# Side-chain edits at a minibinder interface with a JAB domain-containing protein

The target was a JAB domain-containing protein from unclassified Candidatus Micrarchaeota.

Target sequence: MTHGTSEIGERKTKEDLKRLVETKVLVKSRPLLTALQASKNIFPDEFIGLFRGKWNGEAITIEELIIPPLSDYGNGFSSYAPWFIPPNTNSIGSFHSHPQGPARPSRQDLQHFASNGPVHFIAAPPFTIKSTACFDAKGKKIGFEMK

Starting binder sequence: QEVPVYKEPDEKALRLRLRILLQILRSLPDEDDDDDDDDDEARAAYRRVAEAMLTLPINESVEVHIGRYTIRLQIFDVGGHVFLIVSIEDKDQ

The two are predicted to dock like this:
């Protein structure tokens, strides 16, 4: 189980790293609990959602769940790329479930994260807040606080 | 019928979305003590949501009140793809 070492991240300036550390991720309970419940309801299929919210330069606040079109769900996994992040939805992040676990991004997830907003959530069974992980656009696991 | 209304391009996808939403609504915490008819209230809320999704104009919202919760639904269209925004708020907040 060896992955080739990736130079996913270029070297970063201290300013870039400091900015990432300083940005808080706050999550209203209902959008996340709704996504988790949806994940339970369609198990063993994947649930895929987008999050809407605000970024004020210091904190990203997740406020609403967006349920995207389901045209690709019949194939198990939907393609995120063509219509996953619509320009005028003000989505700032994503959520999806891993019905088989773990709550860690796949290679395809990392590609989507890089182009689809600053904050991304993956939940694994039993689909609770504790079995949910948050990642930045580069796939680095980051903390979040419930609001 | 001059205002665009929600129209899911795939009925299977619409049914799945509505099923997910109904299950979420039924799972909300509620401490209503007199509610032996909890099924009737949930079914009425589901029907209101389903009707709203089929008739709600783009970028408008509908609110469904279930116990102390207000569920706001908003539908918007991006390039022929319809998205549903879901907010759930406690009325006492």
């Amino acid at each position: 189980m060896t992955h080739g070492t990736s130079e996913i991240g270029e070297r970063k300036t201290k300013e870039d790293l400091k900015r990432l550390v300083e940005t808080k991720v706050l999550v209203k309970s209902r959008p996340l609990l709704t996504a988790l419940q949806a994940s339970k309801n369609i198990f063993p299929d994947e649930f895929i959602g987008l999050f809407r919210g605000k970024w004020n330069g210091e904190a990203i606040t997740i406020e609403e769940l967006i349920i995207p079109p389901l045209s690709d769900y019949g194939n198990g996994f939907s393609s995120y790329a063509p219509w996953f992040i619509p320009p005028n939805t003000n989505s700032i992040g994503s959520f999806h479930s891993h019905p088989q676990g773990p709550a860690r991004p796949s290679r395809q997830d990392l590609q989507h994260f890089a182009s689809n907003g600053p904050v991304h959530f993956i939940a694994a069974p039993p689909f609770t807040i504790k079995s949910t992980a948050c990642f930045d656009a580069k796939g680095k696991k980051i903390g979040f606080e419930m609001k | 019928q001059e205002v665009p209304v929600y129209k899911e391009p795939d009925e299977k996808a619409l049914r799945l979305r509505l099923r997910i939403l109904l299950q979420i609504l039924r799972s909300l915490p509620d401490e209503d003590d007199d509610d032996d008819d909890d099924d009737d209230e949930a079914r009425a809320a589901y029907r209101r949501v389903a009707e709203a999704m089929l008739t709600l104009p783009i970028n408008e919202s509908v609110e469904v009140h279930i116990g102390r919760y207000t569920i706001r639904l908003q539908i918007f269209d991006v390039g022929g793809h319809v998205f549903l925004i879901v907010s759930i708020e406690d009325k006492d907040q």

All structures and binding outcomes below were predicted by computation, and none was measured.

## The binder's strands and neighboring positions

With G79R, the binder was predicted to bind less avidly than the starting design. Binder Gly79 lay in a loop with no steady target contact, and the arginine variant could not be placed with confidence. Glycine permits unusual backbone angles, but no contact explained the decline. The starting design remained the incumbent.

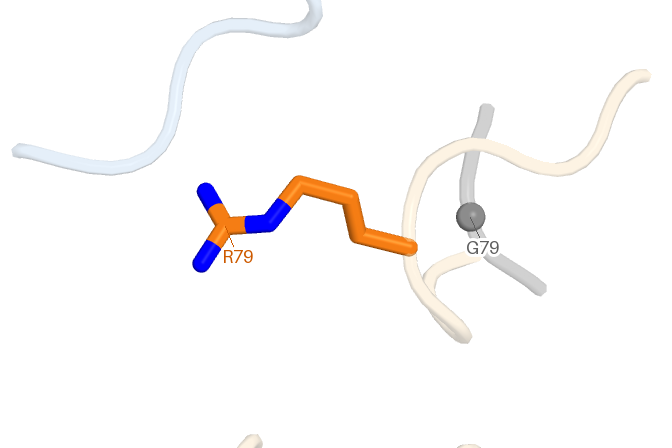
G79R, with the old residue in gray and the new in orange; target residues, blue in close-ups, were too distant to be drawn. The close-ups each come from a single predicted structure, whose polar contacts are dashed; the text follows the consensus of the predictions, so the two can differ.

The variant carrying L16F+L84W underperformed the incumbent in predicted binding. Binder Leu16, in the first helix, had rested against target Leu70. Binder Leu84, in the third strand, had both packed against target Ile67 and shared a backbone hydrogen bond with it. No reliable pose emerged for the variant, perhaps because one or both aromatic rings were too bulky.

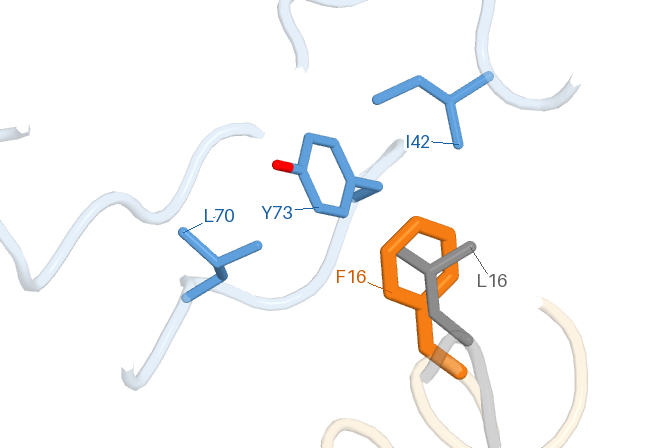
The L16F edit, with target Ile42, Leu70 and Tyr73.

Where H81E+F83Y was made, predicted affinity slipped. In the binder's third strand, His81 had touched target Pro69, while Phe83 had covered target Ile66, Pro68, Pro69 and Pro86. The variant's placement was uncertain. A carboxylate and a hydroxyl are both costly to remove from water, so either may have been unsuited to this nonpolar patch.

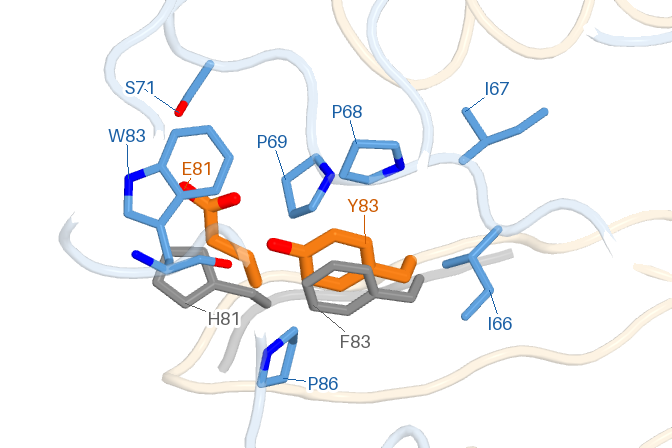
H81E+F83Y laid onto the incumbent's pose, with target residues including Ile66, Pro68, Pro69 and Pro86.

Modeling suggested that Q74E loosened binding relative to the incumbent. Binder Gln74, in the second strand, had only grazed target Arg52. Although glutamate can pair with arginine, the variant gave no dependable pose, and the contacts left the loss unexplained.

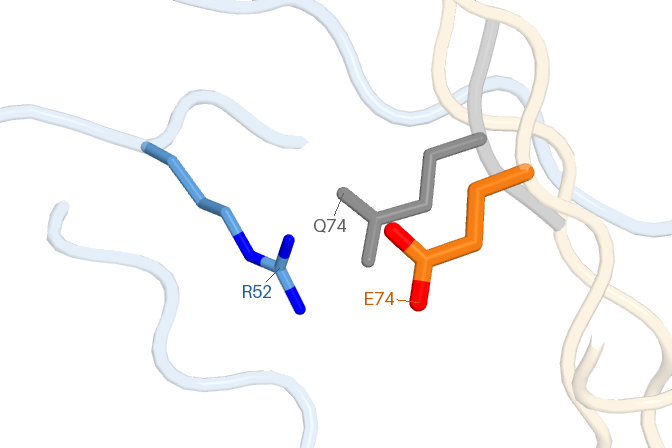
Q74E beside target Arg52.

With F76I+V82G, the binder was expected to bind more avidly, and this variant became the incumbent. Binder Phe76, in the second strand, had packed against target Ile66 and Thr89, whereas isoleucine only brushed target Asn88 and Thr89. Binder position 82, in the third strand, stayed in faint contact with target Pro68 and Pro69, and as glycine also grazed Ile67. These sparse contacts did not account for the gain, and neither edit was tested alone.

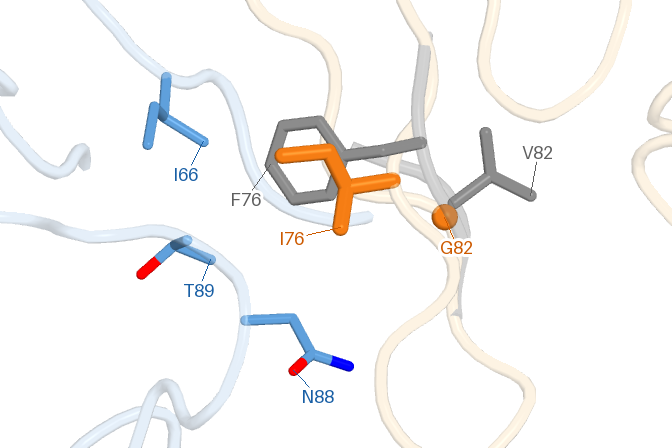
F76I+V82G, with target Ile66, Asn88 and Thr89.

## The first helix and the proline-rich patch

The variant carrying I20L outperformed the incumbent in computed binding and replaced it. In the binder's first helix, Ile20 had touched target Ala38 and Ile42; leucine reached target Ala38, Asn41, Phe47 and Leu70. Elsewhere, binder Lys12 gained a salt bridge to target Asp72 and binder Arg17 met target Ile67, while binder Leu16 lost target Tyr73. Moving the side-chain branch away from the backbone probably improved the fit to this largely hydrophobic site, and leucine also tends to suit helices better.

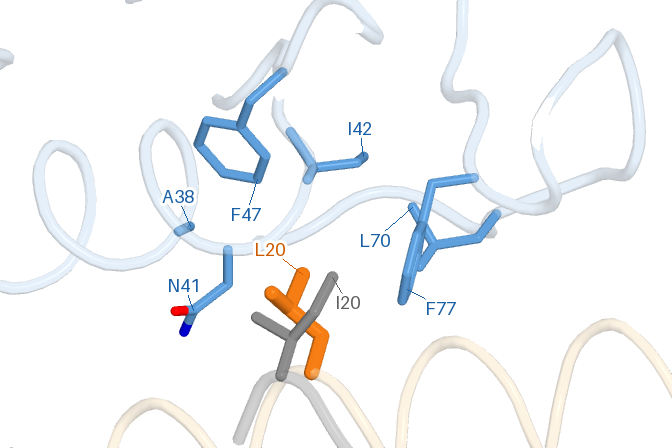
I20L among target Ala38, Asn41, Ile42, Phe47, Leu70 and Phe77.

Where L28M was introduced, modeled affinity fell. Leu28, in a binder loop, had leaned on target Arg30, which methionine scarcely reached. Binder Pro29 picked up contact with that arginine, but binder Leu20 lost target Phe47 and binder Ile24 lost target Ala38. The more flexible side chain may have left the preceding helix less well seated.

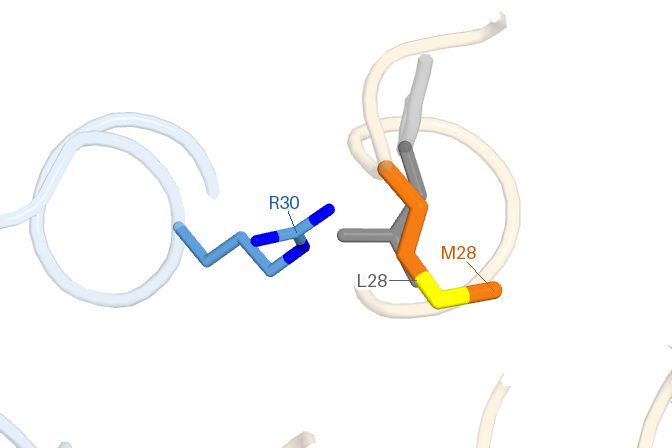
L28M near target Arg30, with the earlier binder laid onto the new pose.

The modeled complex suggested that R19Y+F83Y weakened binding. Binder position 19, in the first helix, had no consistent target contact as either residue. Binder Tyr83 kept the phenylalanine's contacts with target Leu50, Ile66, Pro68 and Pro69 but not Tyr80. Packing was also lost between binder Lys12 and target Asp72, and between binder Ile24 and target Ala38. The added hydroxyl at position 83 was a plausible cause, though its effect could not be separated from that of R19Y.

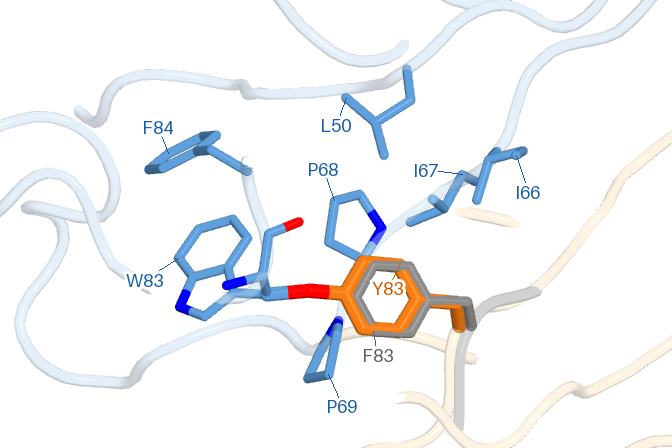
The F83Y edit, with target residues including Leu50, Ile66, Pro68 and Pro69.

With I24E+F83Y, the binder was predicted to bind far less avidly. Binder Ile24 had nestled against Thr34, Gln37 and Ala38 on a target helix, and glutamate exchanged that packing for a salt bridge to target Arg30. Binder Tyr83 stayed on the proline-rich patch. Binder Gln23 gained a hydrogen bond to target Asn41, but binder Lys12 lost its salt bridge and binder Leu20 lost target Phe47. The new polar contacts apparently did not repay these losses, although neither edit was isolated.

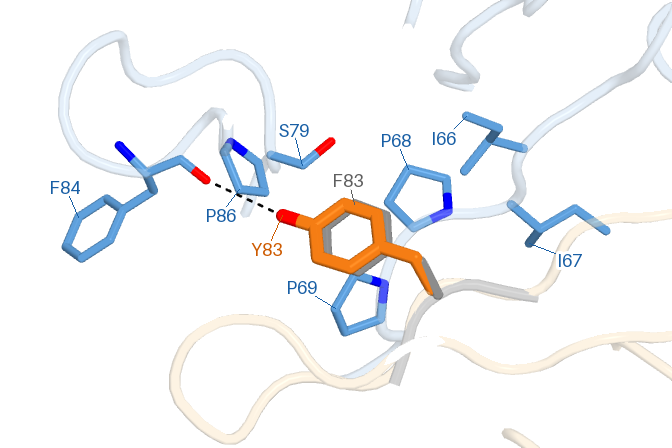
The F83Y edit of I24E+F83Y, with target residues including Ile66, Pro68, Pro69 and Pro86.

The variant carrying D77I+F83I fell far short of the incumbent in predicted binding. Binder Asp77, in the second strand, had made only glancing contact with target Asn88, whereas binder Phe83 had spanned target Leu50, Ile66, Pro68, Pro69 and Tyr80. No trustworthy pose was found. Isoleucine may have been too small to replace the ring, and removing the aspartate's charge could also have contributed.

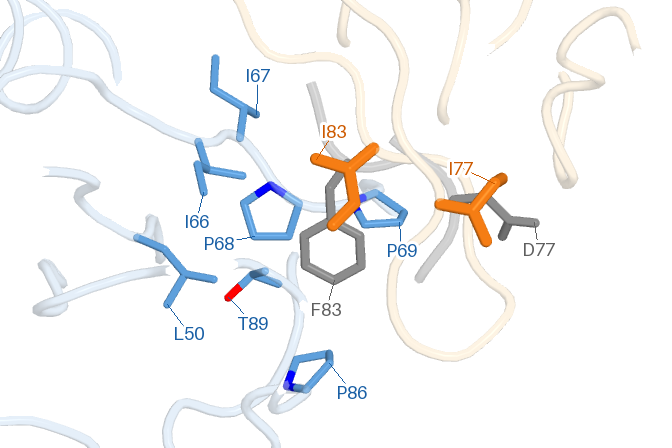
D77I+F83I laid onto the incumbent's pose, with target residues including Leu50, Ile66, Pro68, Pro69 and Thr89.

Where L16R was made, predicted affinity climbed, and the edit joined F76I, V82G and I20L in the incumbent. Binder Arg16 preserved the leucine's packing against target Leu70 and added a hydrogen bond to the backbone of target Ser71. Binder Ala13 also came to rest on target Leu70. Arginine probably suited this site because its aliphatic stem could lie along a nonpolar neighbor while its tip reached a polar partner.

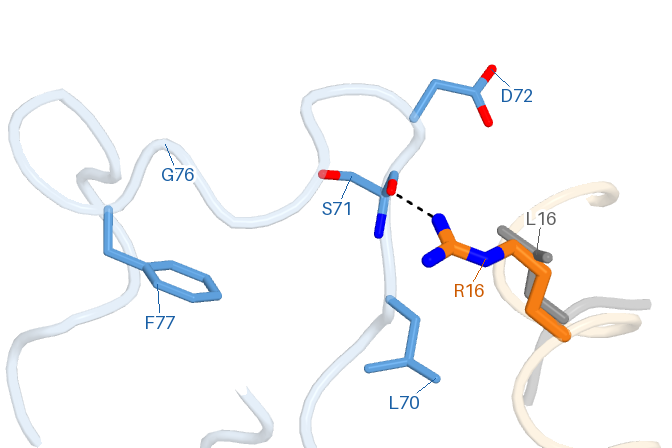
L16R, with target residues including Leu70, Ser71 and Asp72.

The modeled complex indicated that Q23S+G79R greatly loosened binding. In the binder's first helix, Gln23 had packed against target Asn41, and serine formed a hydrogen bond with it instead. Binder Arg79 found no steady partner. Binder Ile85 gained contact with target Ile66, but binder Arg16 lost its bond to target Ser71, and binder Arg17 and His81 lost packing against target Ile67 and Pro69, respectively. These scattered losses may explain the drop, which could not be assigned to either edit.

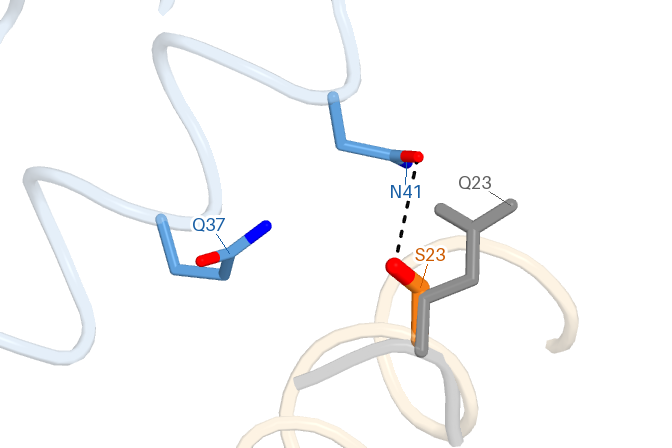
The Q23S edit, with target Gln37 and Asn41.

## The target's paired strand and adjoining loops

With R17Q, the binder was expected to hold the target less avidly. In the binder's first helix, Arg17 had hydrogen-bonded to the backbone of target Ile67 and packed against Ile67, Pro69 and Leu70. Glutamine bonded to the backbones of target Ile67 and Pro68 but packed only against Pro69. The pose shifted, and despite some new packing elsewhere, binder Leu84 lost its backbone hydrogen bond to target Ile67, and binder Ala13 and His81 lost contacts. Weaker strand pairing may have outweighed the added bond.

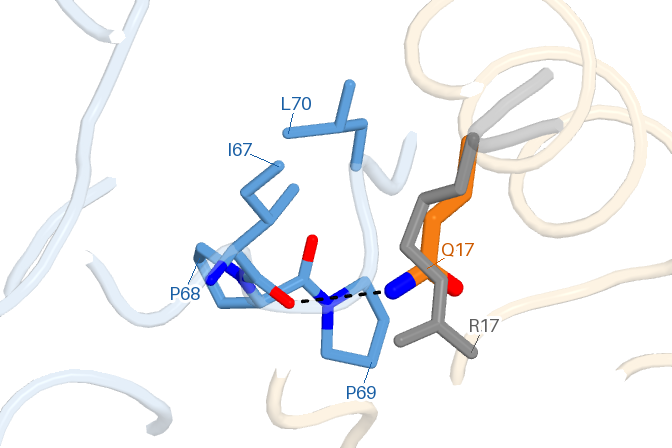
R17Q, with target Ile67, Pro68, Pro69 and Leu70.

The variant carrying R17Q+F83Y trailed the incumbent in computed binding. Binder Gln17 kept the bond to the backbone of target Ile67, but the pose moved, and binder Tyr83 left the proline-rich patch for target Phe84. Binder Arg72 gained a salt bridge to target Glu64, while binder Arg68 approached the like-charged target Arg30. The backbone bond between binder Leu84 and target Ile67 was again lost, supporting the inference that this pairing mattered.

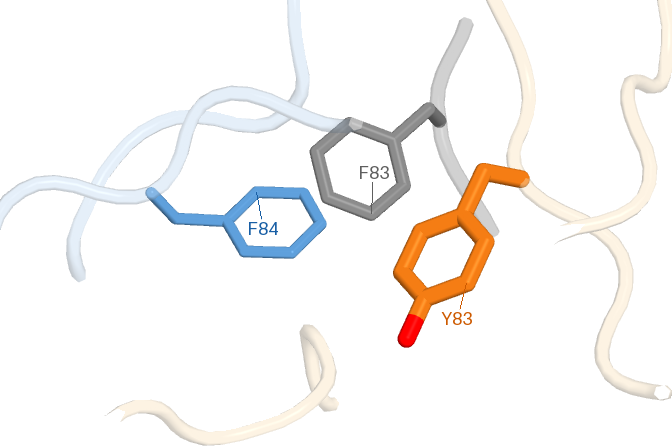
The F83Y edit beside target Phe84, with the earlier binder laid onto the new pose.

Where I85V+S87A was made, predicted affinity was roughly preserved, and the incumbent was retained. In the binder's third strand, Ile85 had packed against target Arg52 and Glu64, and valine kept only Glu64. Binder position 87 skimmed target Glu64 as either serine or alanine. The trimmed methyl and hydroxyl groups appeared to make little net contribution in this setting.

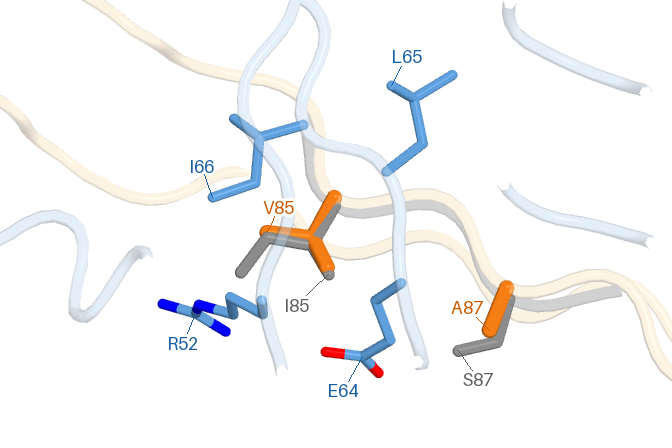
I85V+S87A, with target Arg52, Glu64, Leu65 and Ile66.

The modeled complex suggested that R17Q+I85V tightened binding, and both edits were carried forward. Binder Gln17 hydrogen-bonded to the backbones of target Ile67 and Pro68 and packed against Pro68 and Pro69. Binder Val85 retained target Arg52 and Glu64 and added Ile66. Binder Arg16 traded its bond to target Ser71 for packing, and binder Val86 lost contact with target Ile67. Unlike in the other R17Q variants, binder Leu84 kept its backbone bond, so the smaller valine may have let glutamine engage without disturbing the strand pairing.

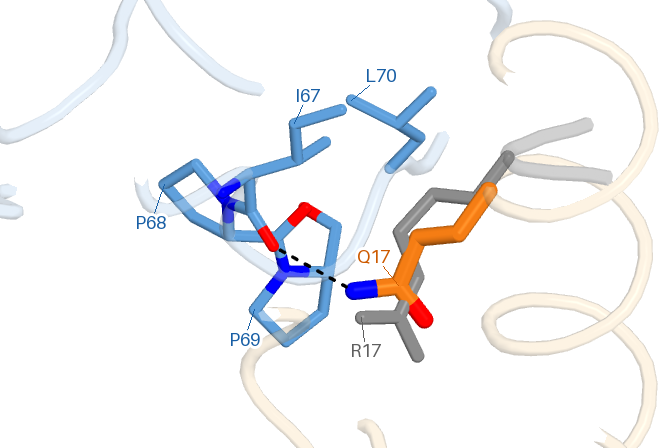
The R17Q edit of R17Q+I85V, with target Ile67, Pro68, Pro69 and Leu70.

With G79R, the binder was predicted to bind about as avidly as the incumbent, and the edit was not kept. Binder Gly79 had no lasting target contact, whereas arginine lay against target Phe84 without evident benefit. The same edit had been unfavorable in the starting design, so its effect appeared to depend on the surrounding sequence.

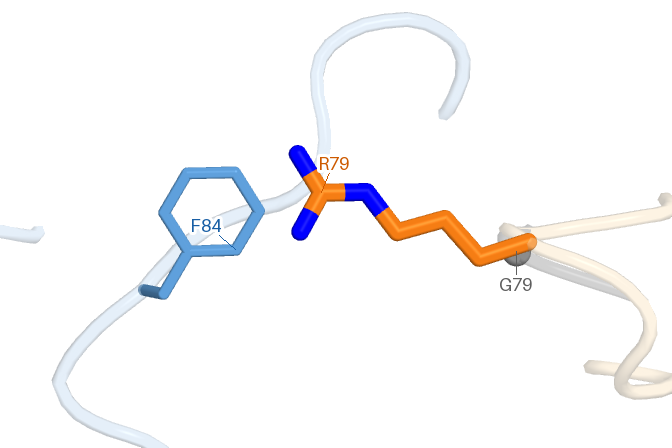
G79R beside target Phe84.

## The interface as a whole

The best design carried L16R+R17Q+I20L+F76I+V82G+I85V. It was predicted to bind far better than the starting design, and its interface was modeled with confidence.

Final binder sequence: QEVPVYKEPDEKALRRQLRLLLQILRSLPDEDDDDDDDDDEARAAYRRVAEAMLTLPINESVEVHIGRYTIRLQIIDVGGHGFLVVSIEDKDQ

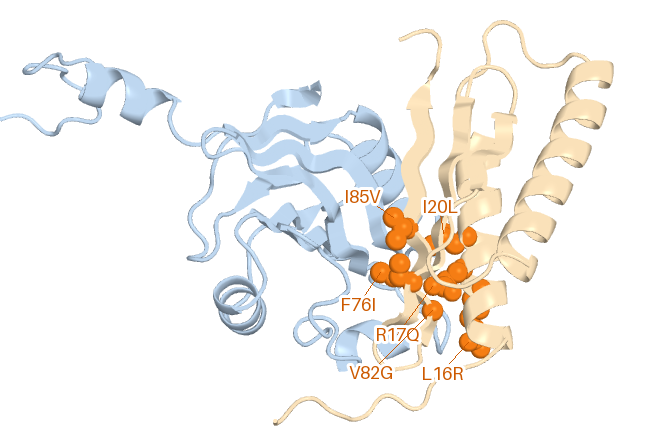
The final complex, with the target in pale blue, the binder in pale orange and side chains that differ from the start as orange spheres.

The predictions favored a binder that paired a strand with the target and laid a helix beside it. Binder Leu84 and Val86 formed backbone hydrogen bonds with target Ile67 and Leu65, respectively, with a compact valine between them. Phenylalanine at binder position 83 covered the nonpolar patch around target Ile66, Pro68 and Pro69. Every variant that replaced it fared worse, although each carried a second edit. Binder Ile76 and Gly82 were favored as a pair, for reasons the contacts did not reveal.

Along the binder's helix, the predictions favored aliphatic side chains at the center: Leu20 toward target Phe47 and Leu70, and Ile24 against target Thr34, Gln37 and Ala38. Long polar side chains suited the flanks, with binder Arg16 along target Leu70 and Ser71, and binder Gln23 against target Asn41. Binder Gln17, bonded to the target backbone, helped only when accompanied by Val85.

The predictions argued against changes that disturbed the strand pairing or thinned the helix's packing, including methionine at binder position 28. Variants with glutamate at binder position 24, 74 or 81, aromatics at 16 and 84, or serine at 23 were also disfavored, though mostly on the evidence of paired edits. New salt bridges and hydrogen bonds did not ensure tighter predicted binding, and they appeared most useful when the hydrophobic packing and backbone pairing stayed in place.